# Fitting a helical minibinder to a CRM domain

A binder for this site has to cover nonpolar side chains that lie among acidic, basic and amide groups. Burying nonpolar surface is usually favorable, but taking water away from a charged or polar group is costly unless the binder supplies a partner. The target is a CRM domain-containing protein from Betaproteobacteria, and the binder is a 65-residue helical miniprotein. All structures here are predicted, and every verdict on binding is computed from their interfaces rather than measured.

Target sequence: MKSLSSAERRLLKARAHALRPVVTVGNQRLSASLLKEIETSLRAHDLIKIRVTGDDRDLRQAVLGEICNRTGASPVQHIGKILVVYRENTEPPAPAPKKRAVRKQPRRAKRSFQNT

Starting binder: SDEELDAILSAFYAERIGGSVEEKERTFRRFYNEAVRRGDERAVRVFRALYELLKEDWEEERRRQ

Here is the predicted structure of the unmutated complex.
């Protein structure tokens, strides 16, 4: 969990305004399947909204902290029943096209054949 | 405020990374007691809720030790 500066948090809150929740947390604790769903969403997007259906704001705040601990995300915002979290996207930009490319590694010296 | 609570929870999690269950419980008590000492009733309630989320995990981890 990384600490966000006030400026970073403000920018992320602005980005989050247009997002729709990708996951809803019910009355259950953070189940393994729910955490996997959150993880999948964070791999696809660096900023996501999570809806929590309970009425207990303090429990929602604790849920936010635990989600961030379990996923490595940072808390951005807690408004009403919506939690906003951010994690730098470490997933490759797109799923690699199958193995067709036979590239196990773009292993080439960088073309700078000017030799490094 | 929510931002203050986020900072407190972040500090809590940062201190307990990699520790034993006993260390995690000790860290939790320290943060909880500090909230009580400050009279931060909301932080106290949030830490209570957090304990409910964590206690089964800690019990299971302790059994594996």

The binder docks through its first and third helices. On helix 1, Glu3, Leu5, Asp6 and Tyr13 reach target residues including Arg9, Gln61 and Glu66. On helix 3, Arg45, Val46, Ala49, Leu50 and Leu53 lie along the target helix between Asp58 and Val63. Each round mutates the current lead, meaning the best binder so far, and is judged against it.

## Round 1: Position 6

With tyrosine in place of Asp6, predicted affinity increases. On helix 1, the aspartate hydrogen-bonds to target Gln61 and touches target Pro75. Tyrosine gives up that bond but rests against the target's Arg9, Leu64 and Pro75, so the gain plausibly comes from burying more nonpolar surface. Binder Glu3 also gains a salt bridge to target Arg9, while binder Asp2 loses one to target Arg57. This variant becomes the current lead.

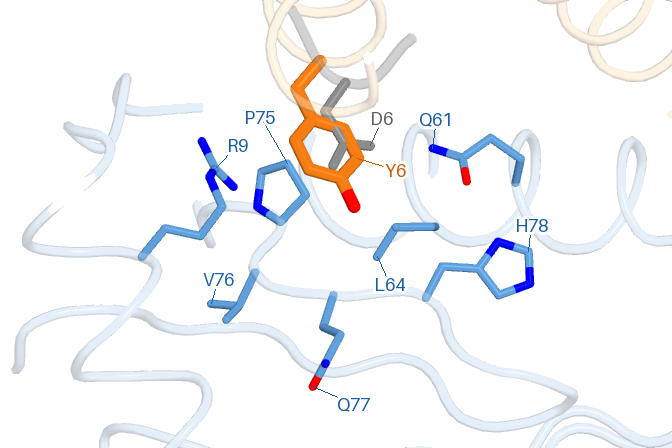
Tyrosine (orange) in place of binder Asp6 (gray), with target residues in blue, including Arg9, Gln61, Leu64 and Pro75. The close-ups each come from a single predicted structure, whose polar contacts are dashed; the description keeps to bonds found in a majority of the models.

## Round 2: Position 57

Glutamate in place of Asp57 makes the modelled interaction weaker. In the current lead, this helix 3 aspartate forms a salt bridge with target Arg29. The longer glutamate pairs with target Arg70 instead and comes close to target Glu66, where repulsion may offset the new bridge. Asp57 stays.

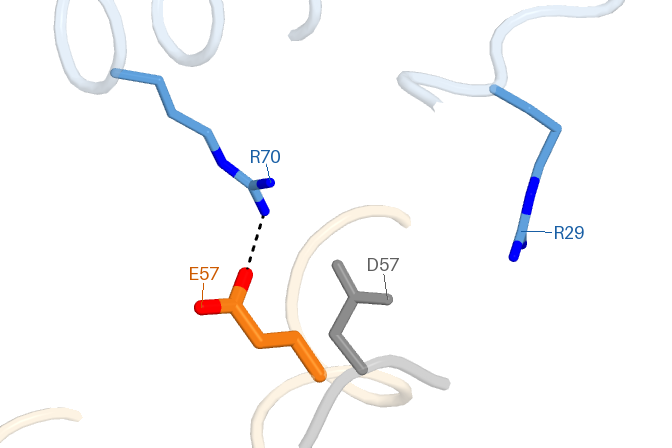
Glutamate in place of binder Asp57, with target Arg29 and Arg70.

## Round 3: Positions 19 and 56

Alanine in place of Gly19 comes with arginine in place of Glu56, and predicted affinity decreases sharply. Binder Gly19 sits in a loop with no steady target contact, whereas Glu56, on helix 3, pairs with target Arg29. The variant cannot be placed reliably on the target. Charge reversal is the natural suspect, though this pair alone cannot establish that.

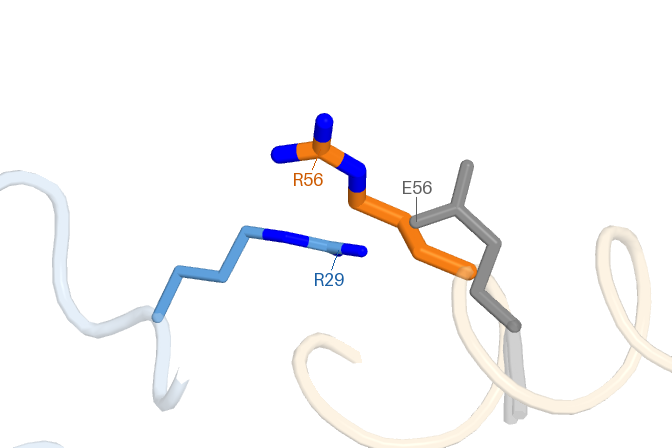
Arginine in place of binder Glu56, with target Arg29.

## Round 4: Position 56

Arginine in place of Glu56, now alone, leaves the modelled interaction much weaker. Again no dependable binding arrangement emerges, so this mutation is enough to disrupt the current lead. Trading a salt bridge to target Arg29 for a like charge is a plausible cause in this sequence context.

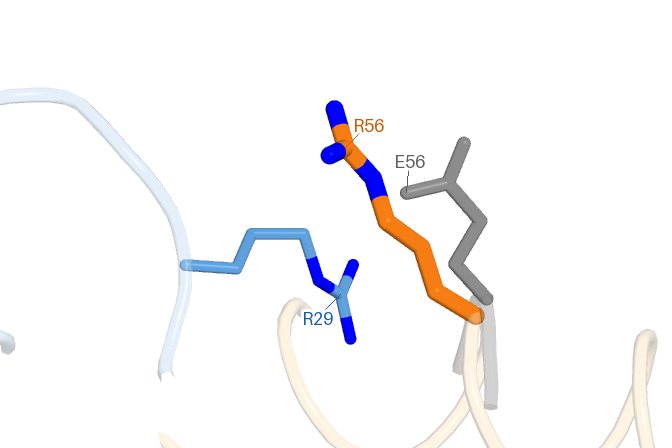
Arginine in place of binder Glu56 near target Arg29, with the variant laid onto the earlier design's pose.

## Round 5: Position 13

With isoleucine in place of Tyr13, predicted affinity decreases steeply. This helix 1 tyrosine lies against target Met1, Gly65 and Asn69 and hydrogen-bonds to both the backbone and side chain of target Glu66. Isoleucine has neither the flat ring nor the hydroxyl, which may be why its docking is uncertain. Tyr13 is retained.

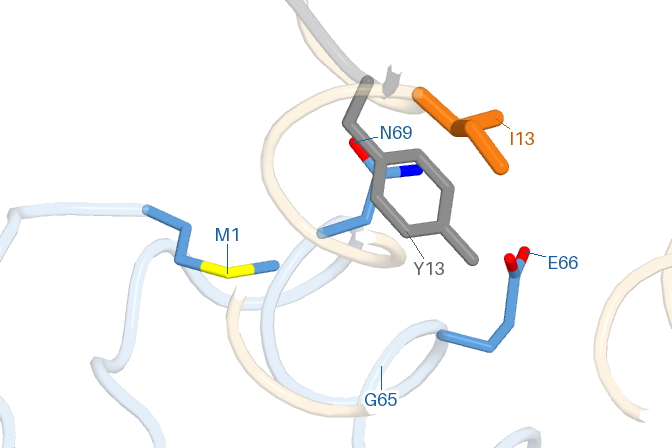
Isoleucine in place of binder Tyr13, laid onto the earlier design's pose, with target Met1, Gly65, Glu66 and Asn69.

## Round 6: Position 9

Isoleucine in place of Leu9 leaves predicted affinity about the same. On helix 1, leucine only grazes target Gln61, and its isomer brushes target Gln61 and Gly65, so little packing seems to be at stake. The salt bridge from binder Asp57 to target Arg29 disappears without evident cost. The current lead stands.

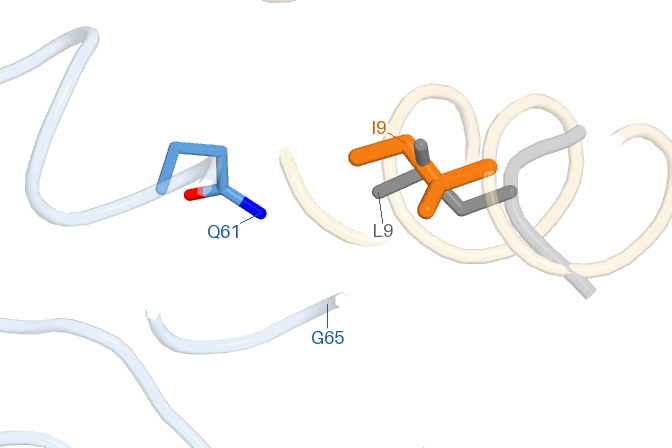
Isoleucine in place of binder Leu9, with target Gln61 and Gly65.

## Round 7: Positions 56 and 57

When arginine in place of Glu56 joins glutamate in place of Asp57, the modelled interaction gets far weaker. Both salt bridges to target Arg29 vanish. Binder Arg56 finds no steady partner, and Glu57 sits near the like charge of target Glu66, which also loses its contact with binder Leu53. These two individually unfavorable mutations do not rescue each other.

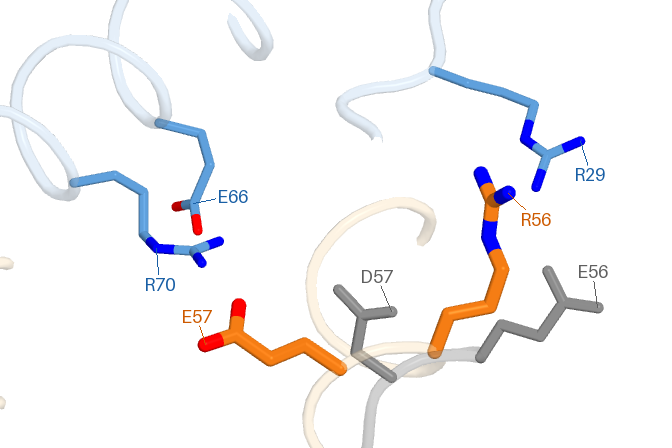
Arginine and glutamate in place of binder Glu56 and Asp57, with target Arg29, Glu66 and Arg70.

## Round 8: Position 3

Asparagine in place of Glu3 brings a large decrease in predicted affinity. Near the start of helix 1, the glutamate both leans on target Arg9 and forms a salt bridge with it. Asparagine is shorter and neutral, and the variant has no well-defined position on the target, suggesting that reach, charge or both matter here.

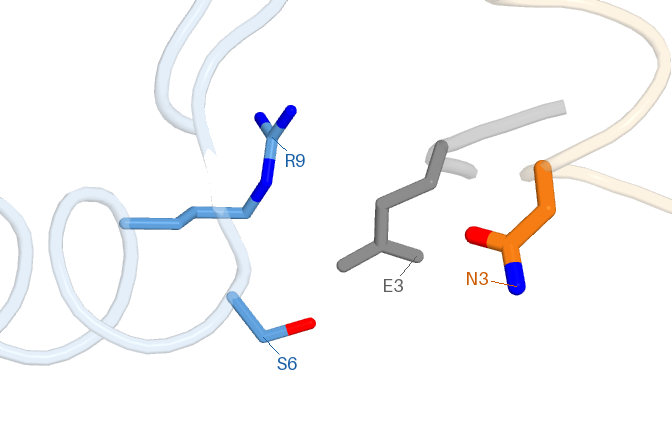
Asparagine in place of binder Glu3, with target Ser6 and Arg9.

## Round 9: Position 13

With glutamine in place of Tyr13, the modelled interaction gets much weaker. Glutamine still touches target Gly65 and Glu66 and makes a backbone hydrogen bond to target Asn69, but the hydrogen bonds to Glu66 are gone. The binder shifts, separating its Glu3 from target Arg9 and its Leu5 from target Gln61. Since both a nonpolar and a polar replacement fall short, tyrosine probably contributes through ring and hydroxyl together.

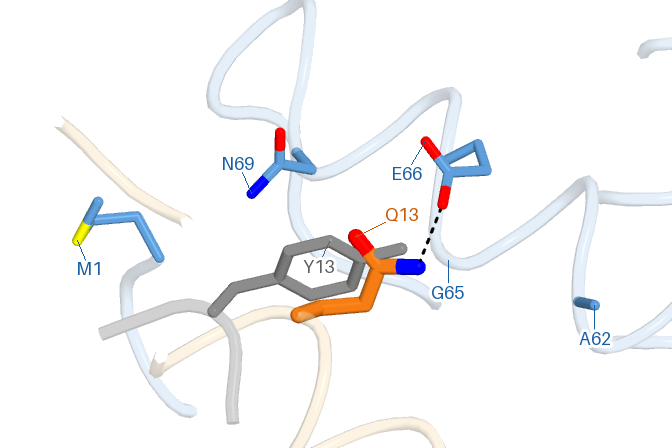
Glutamine in place of binder Tyr13, with target Met1, Ala62, Gly65, Glu66 and Asn69.

## Round 10: Positions 9 and 56

Isoleucine in place of Leu9 is combined with arginine in place of Glu56, and predicted affinity increases. Separately, the first was neutral and the second very damaging. The contacts do not explain the reversal: binder Ile9 only skims target Gln61 and Gly65, binder Arg56 sits near the positive target Arg29, and both salt bridges to that residue are lost. Effects of mutations need not add up. Both are carried forward in the current lead.

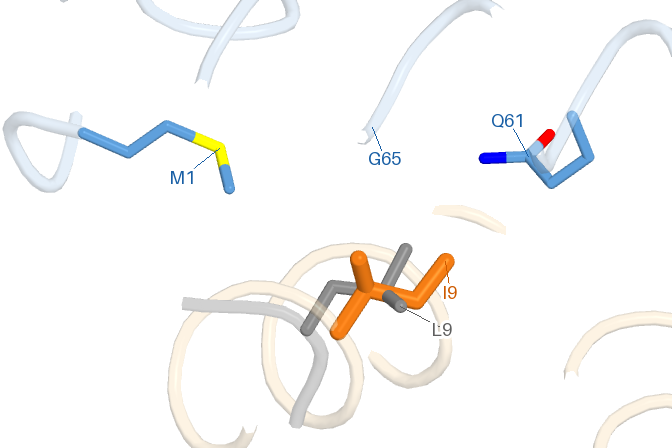
Isoleucine in place of binder Leu9, with target Met1, Gln61 and Gly65.

## Round 11: Positions 9 and 46

Threonine in place of Ile9 and alanine in place of Val46 make the modelled interaction far weaker. In the current lead, Val46 on helix 3 nestles against target Asp58 and Gln61, while Ile9 makes only light contact. Both mutations remove nonpolar bulk near target Gln61, which could explain why no convincing complex emerges. Their shares of the loss cannot be separated.

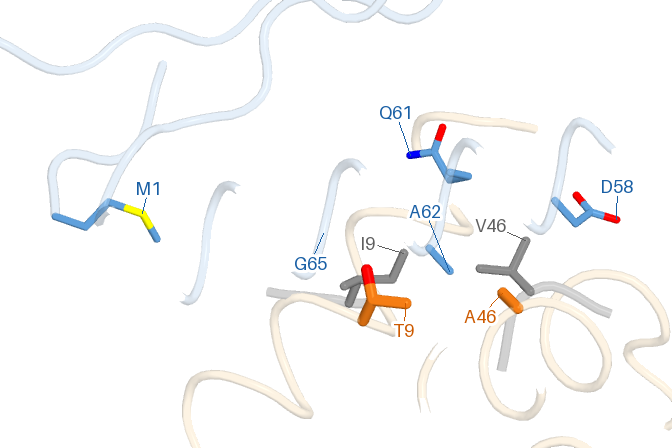
Threonine and alanine in place of binder Ile9 and Val46, with target residues including Asp58, Gln61 and Gly65.

## Round 12: Positions 45 and 46

With lysine in place of Arg45 and isoleucine in place of Val46, predicted affinity decreases greatly. Both original helix 3 residues press against target Asp58, and Arg45 also forms a salt bridge with it. The variant docks unreliably. Lysine keeps the charge but lacks arginine's broad hydrogen-bonding group, and isoleucine needs more room, so either could contribute.

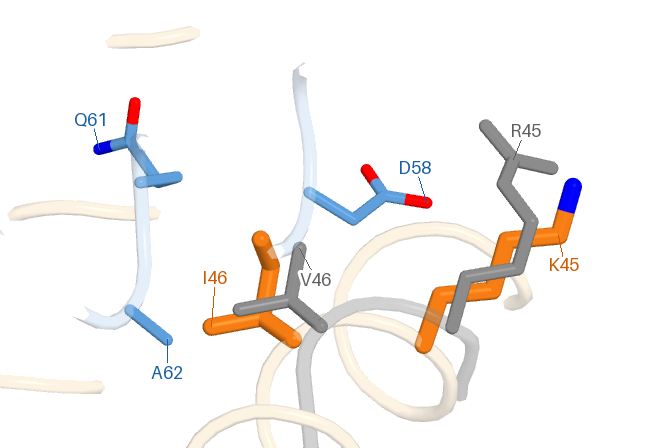
Lysine and isoleucine in place of binder Arg45 and Val46, with target Asp58, Gln61 and Ala62.

## Round 13: Positions 9 and 56

Phenylalanine in place of Ile9, together with glutamate in place of Arg56, leaves the modelled interaction much weaker. There is no trustworthy complex to inspect. Binder Glu56 was compatible with docking when position 9 held leucine or isoleucine, so suspicion falls on phenylalanine, whose ring may be too bulky beside target Gln61 and Gly65.

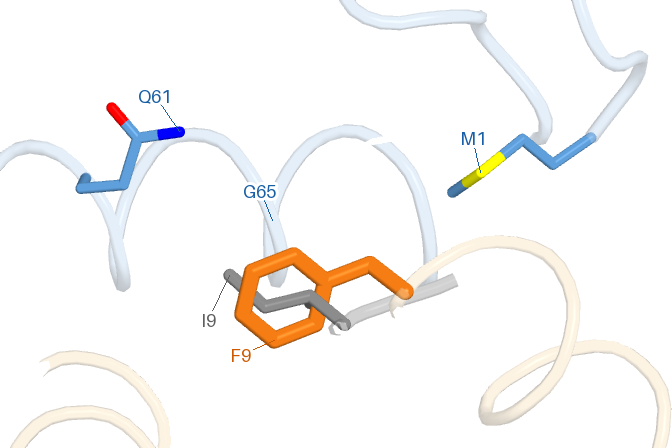
Phenylalanine in place of binder Ile9, with target Met1, Gln61 and Gly65.

## Round 14: Positions 6 and 49

Aspartate in place of Tyr6 accompanies leucine in place of Ala49, and predicted affinity decreases sharply. Binder Asp6 regains its hydrogen bond to target Gln61 but gives up the tyrosine's contacts with target Arg9 and Leu64 and a hydrogen bond to the backbone of target His78. On helix 3, Leu49 touches target Asp58 and Leu59, as alanine does. Losing the ring is a likely cause given round 1, though leucine may contribute too.

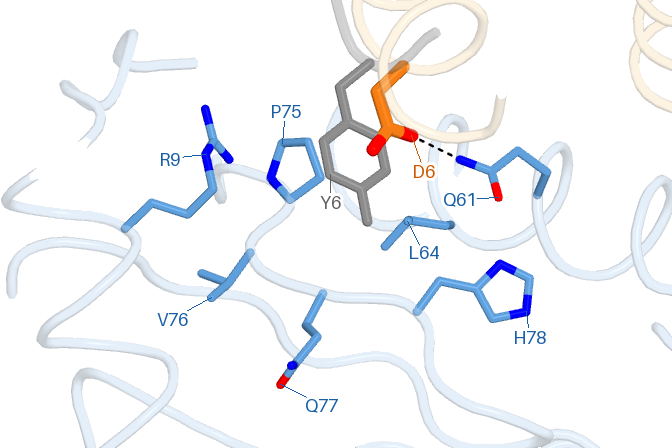
Aspartate in place of binder Tyr6, with target residues including Arg9, Gln61, Leu64, Pro75 and His78.

## Round 15: Position 57

Proline in place of Asp57 makes the modelled interaction far weaker. In the current lead, Asp57 lies near the like charge of target Glu66, yet this neutral replacement leaves the binder's placement in doubt. Proline lacks a backbone amide hydrogen and may distort helix 3, outweighing any relief from repulsion.

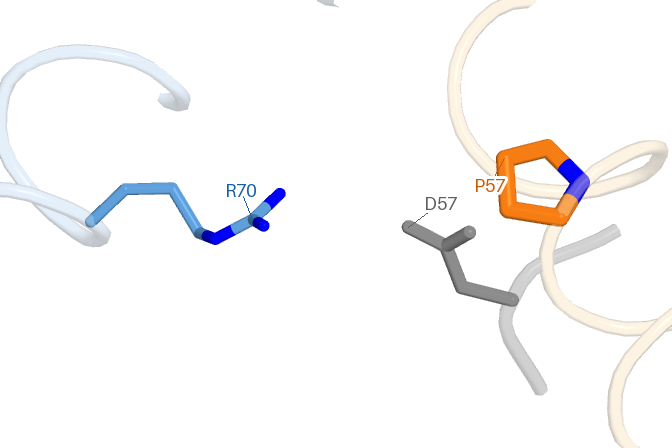
Proline in place of binder Asp57, with target Arg70.

## Round 16: Position 19

With alanine in place of Gly19, predicted affinity is essentially unchanged. Neither residue makes steady contact with the target from this loop. A salt bridge appears between binder Glu3 and target Lys13 without evident benefit, and the current lead keeps its glycine.

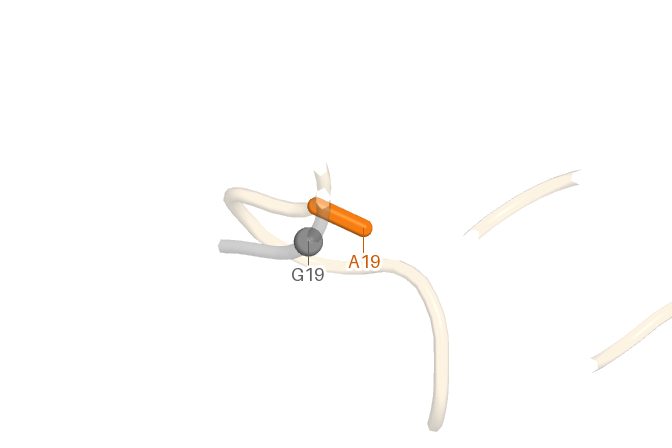
Alanine in place of binder Gly19, with no target residue close enough to be drawn.

## Round 17: Position 46

Given isoleucine in place of Val46, the modelled interaction gets weaker. Both side chains touch target Asp58 and Gln61, so the contacts offer no clear reason, although the extra carbon may fit poorly. The loss is milder than in round 12, suggesting that lysine at binder position 45 added to the damage there. Val46 stays.

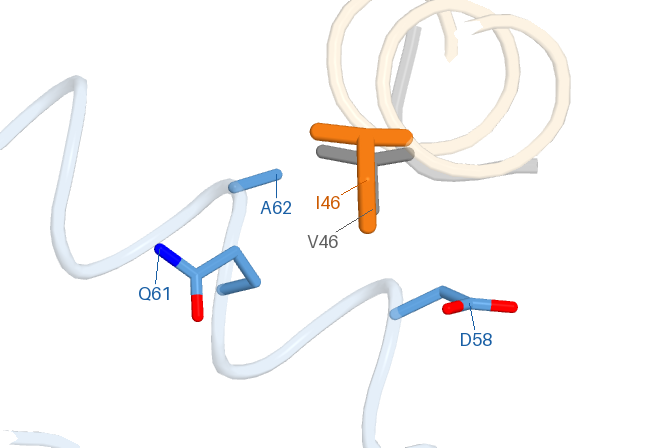
Isoleucine in place of binder Val46, with target Asp58, Gln61 and Ala62.

## Round 18: Positions 16 and 19

Asparagine in place of Arg16 comes with alanine in place of Gly19, and predicted affinity increases. On helix 1, Arg16 only brushes target Asn69, and neither new residue holds a steady target contact. Alanine alone was neutral in round 16, which points to Asn16, by itself or together with Ala19. The contacts do not reveal why. Both mutations are kept.

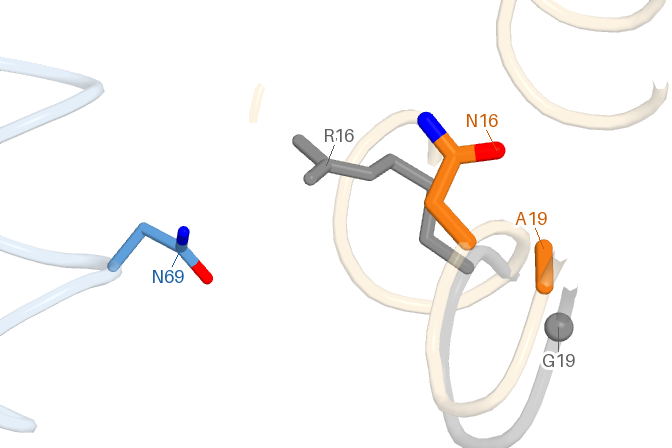
Asparagine and alanine in place of binder Arg16 and Gly19, with target Asn69.

## The final design

The round 18 variant is the best overall, with a predicted affinity far above that of the starting binder and a confidently modelled interface. It carries Tyr6, Ile9, Asn16, Ala19 and Arg56.

Final binder: SDEELYAIISAFYAENIGASVEEKERTFRRFYNEAVRRGDERAVRVFRALYELLKRDWEEERRRQ

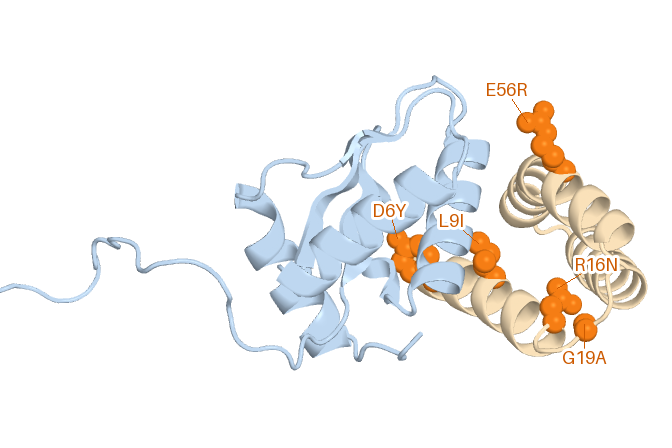
The whole final complex, with the target in pale blue, the binder in pale orange and the side chains that differ from the start as orange spheres.

## What this target wants from a binder

On helix 1, the predictions favor an acidic residue and two tyrosines. Glu3 pairs with target Arg9, Tyr6 covers target Arg9, Leu64 and Pro75, and Tyr13 lies over target Gly65 and Asn69 while hydrogen-bonding to target Glu66. Between the tyrosines, position 9 appears to suit a medium-sized aliphatic side chain.

On helix 3, they favor Arg45 against target Asp58, and valine over isoleucine at position 46. Binder Ala49, Leu50 and Leu53 cover target Leu59, Ala62 and Val63, although none was mutated alone. Charge pairing is a poor guide at binder position 56, where arginine is favored only alongside Ile9 and despite the nearby target Arg29.

The predictions argue against replacing either tyrosine, putting asparagine at binder position 3 or phenylalanine at position 9, and putting glutamate or proline at position 57. They also favor judging mutations in combination, since a side chain's modelled effect can reverse when another position changes.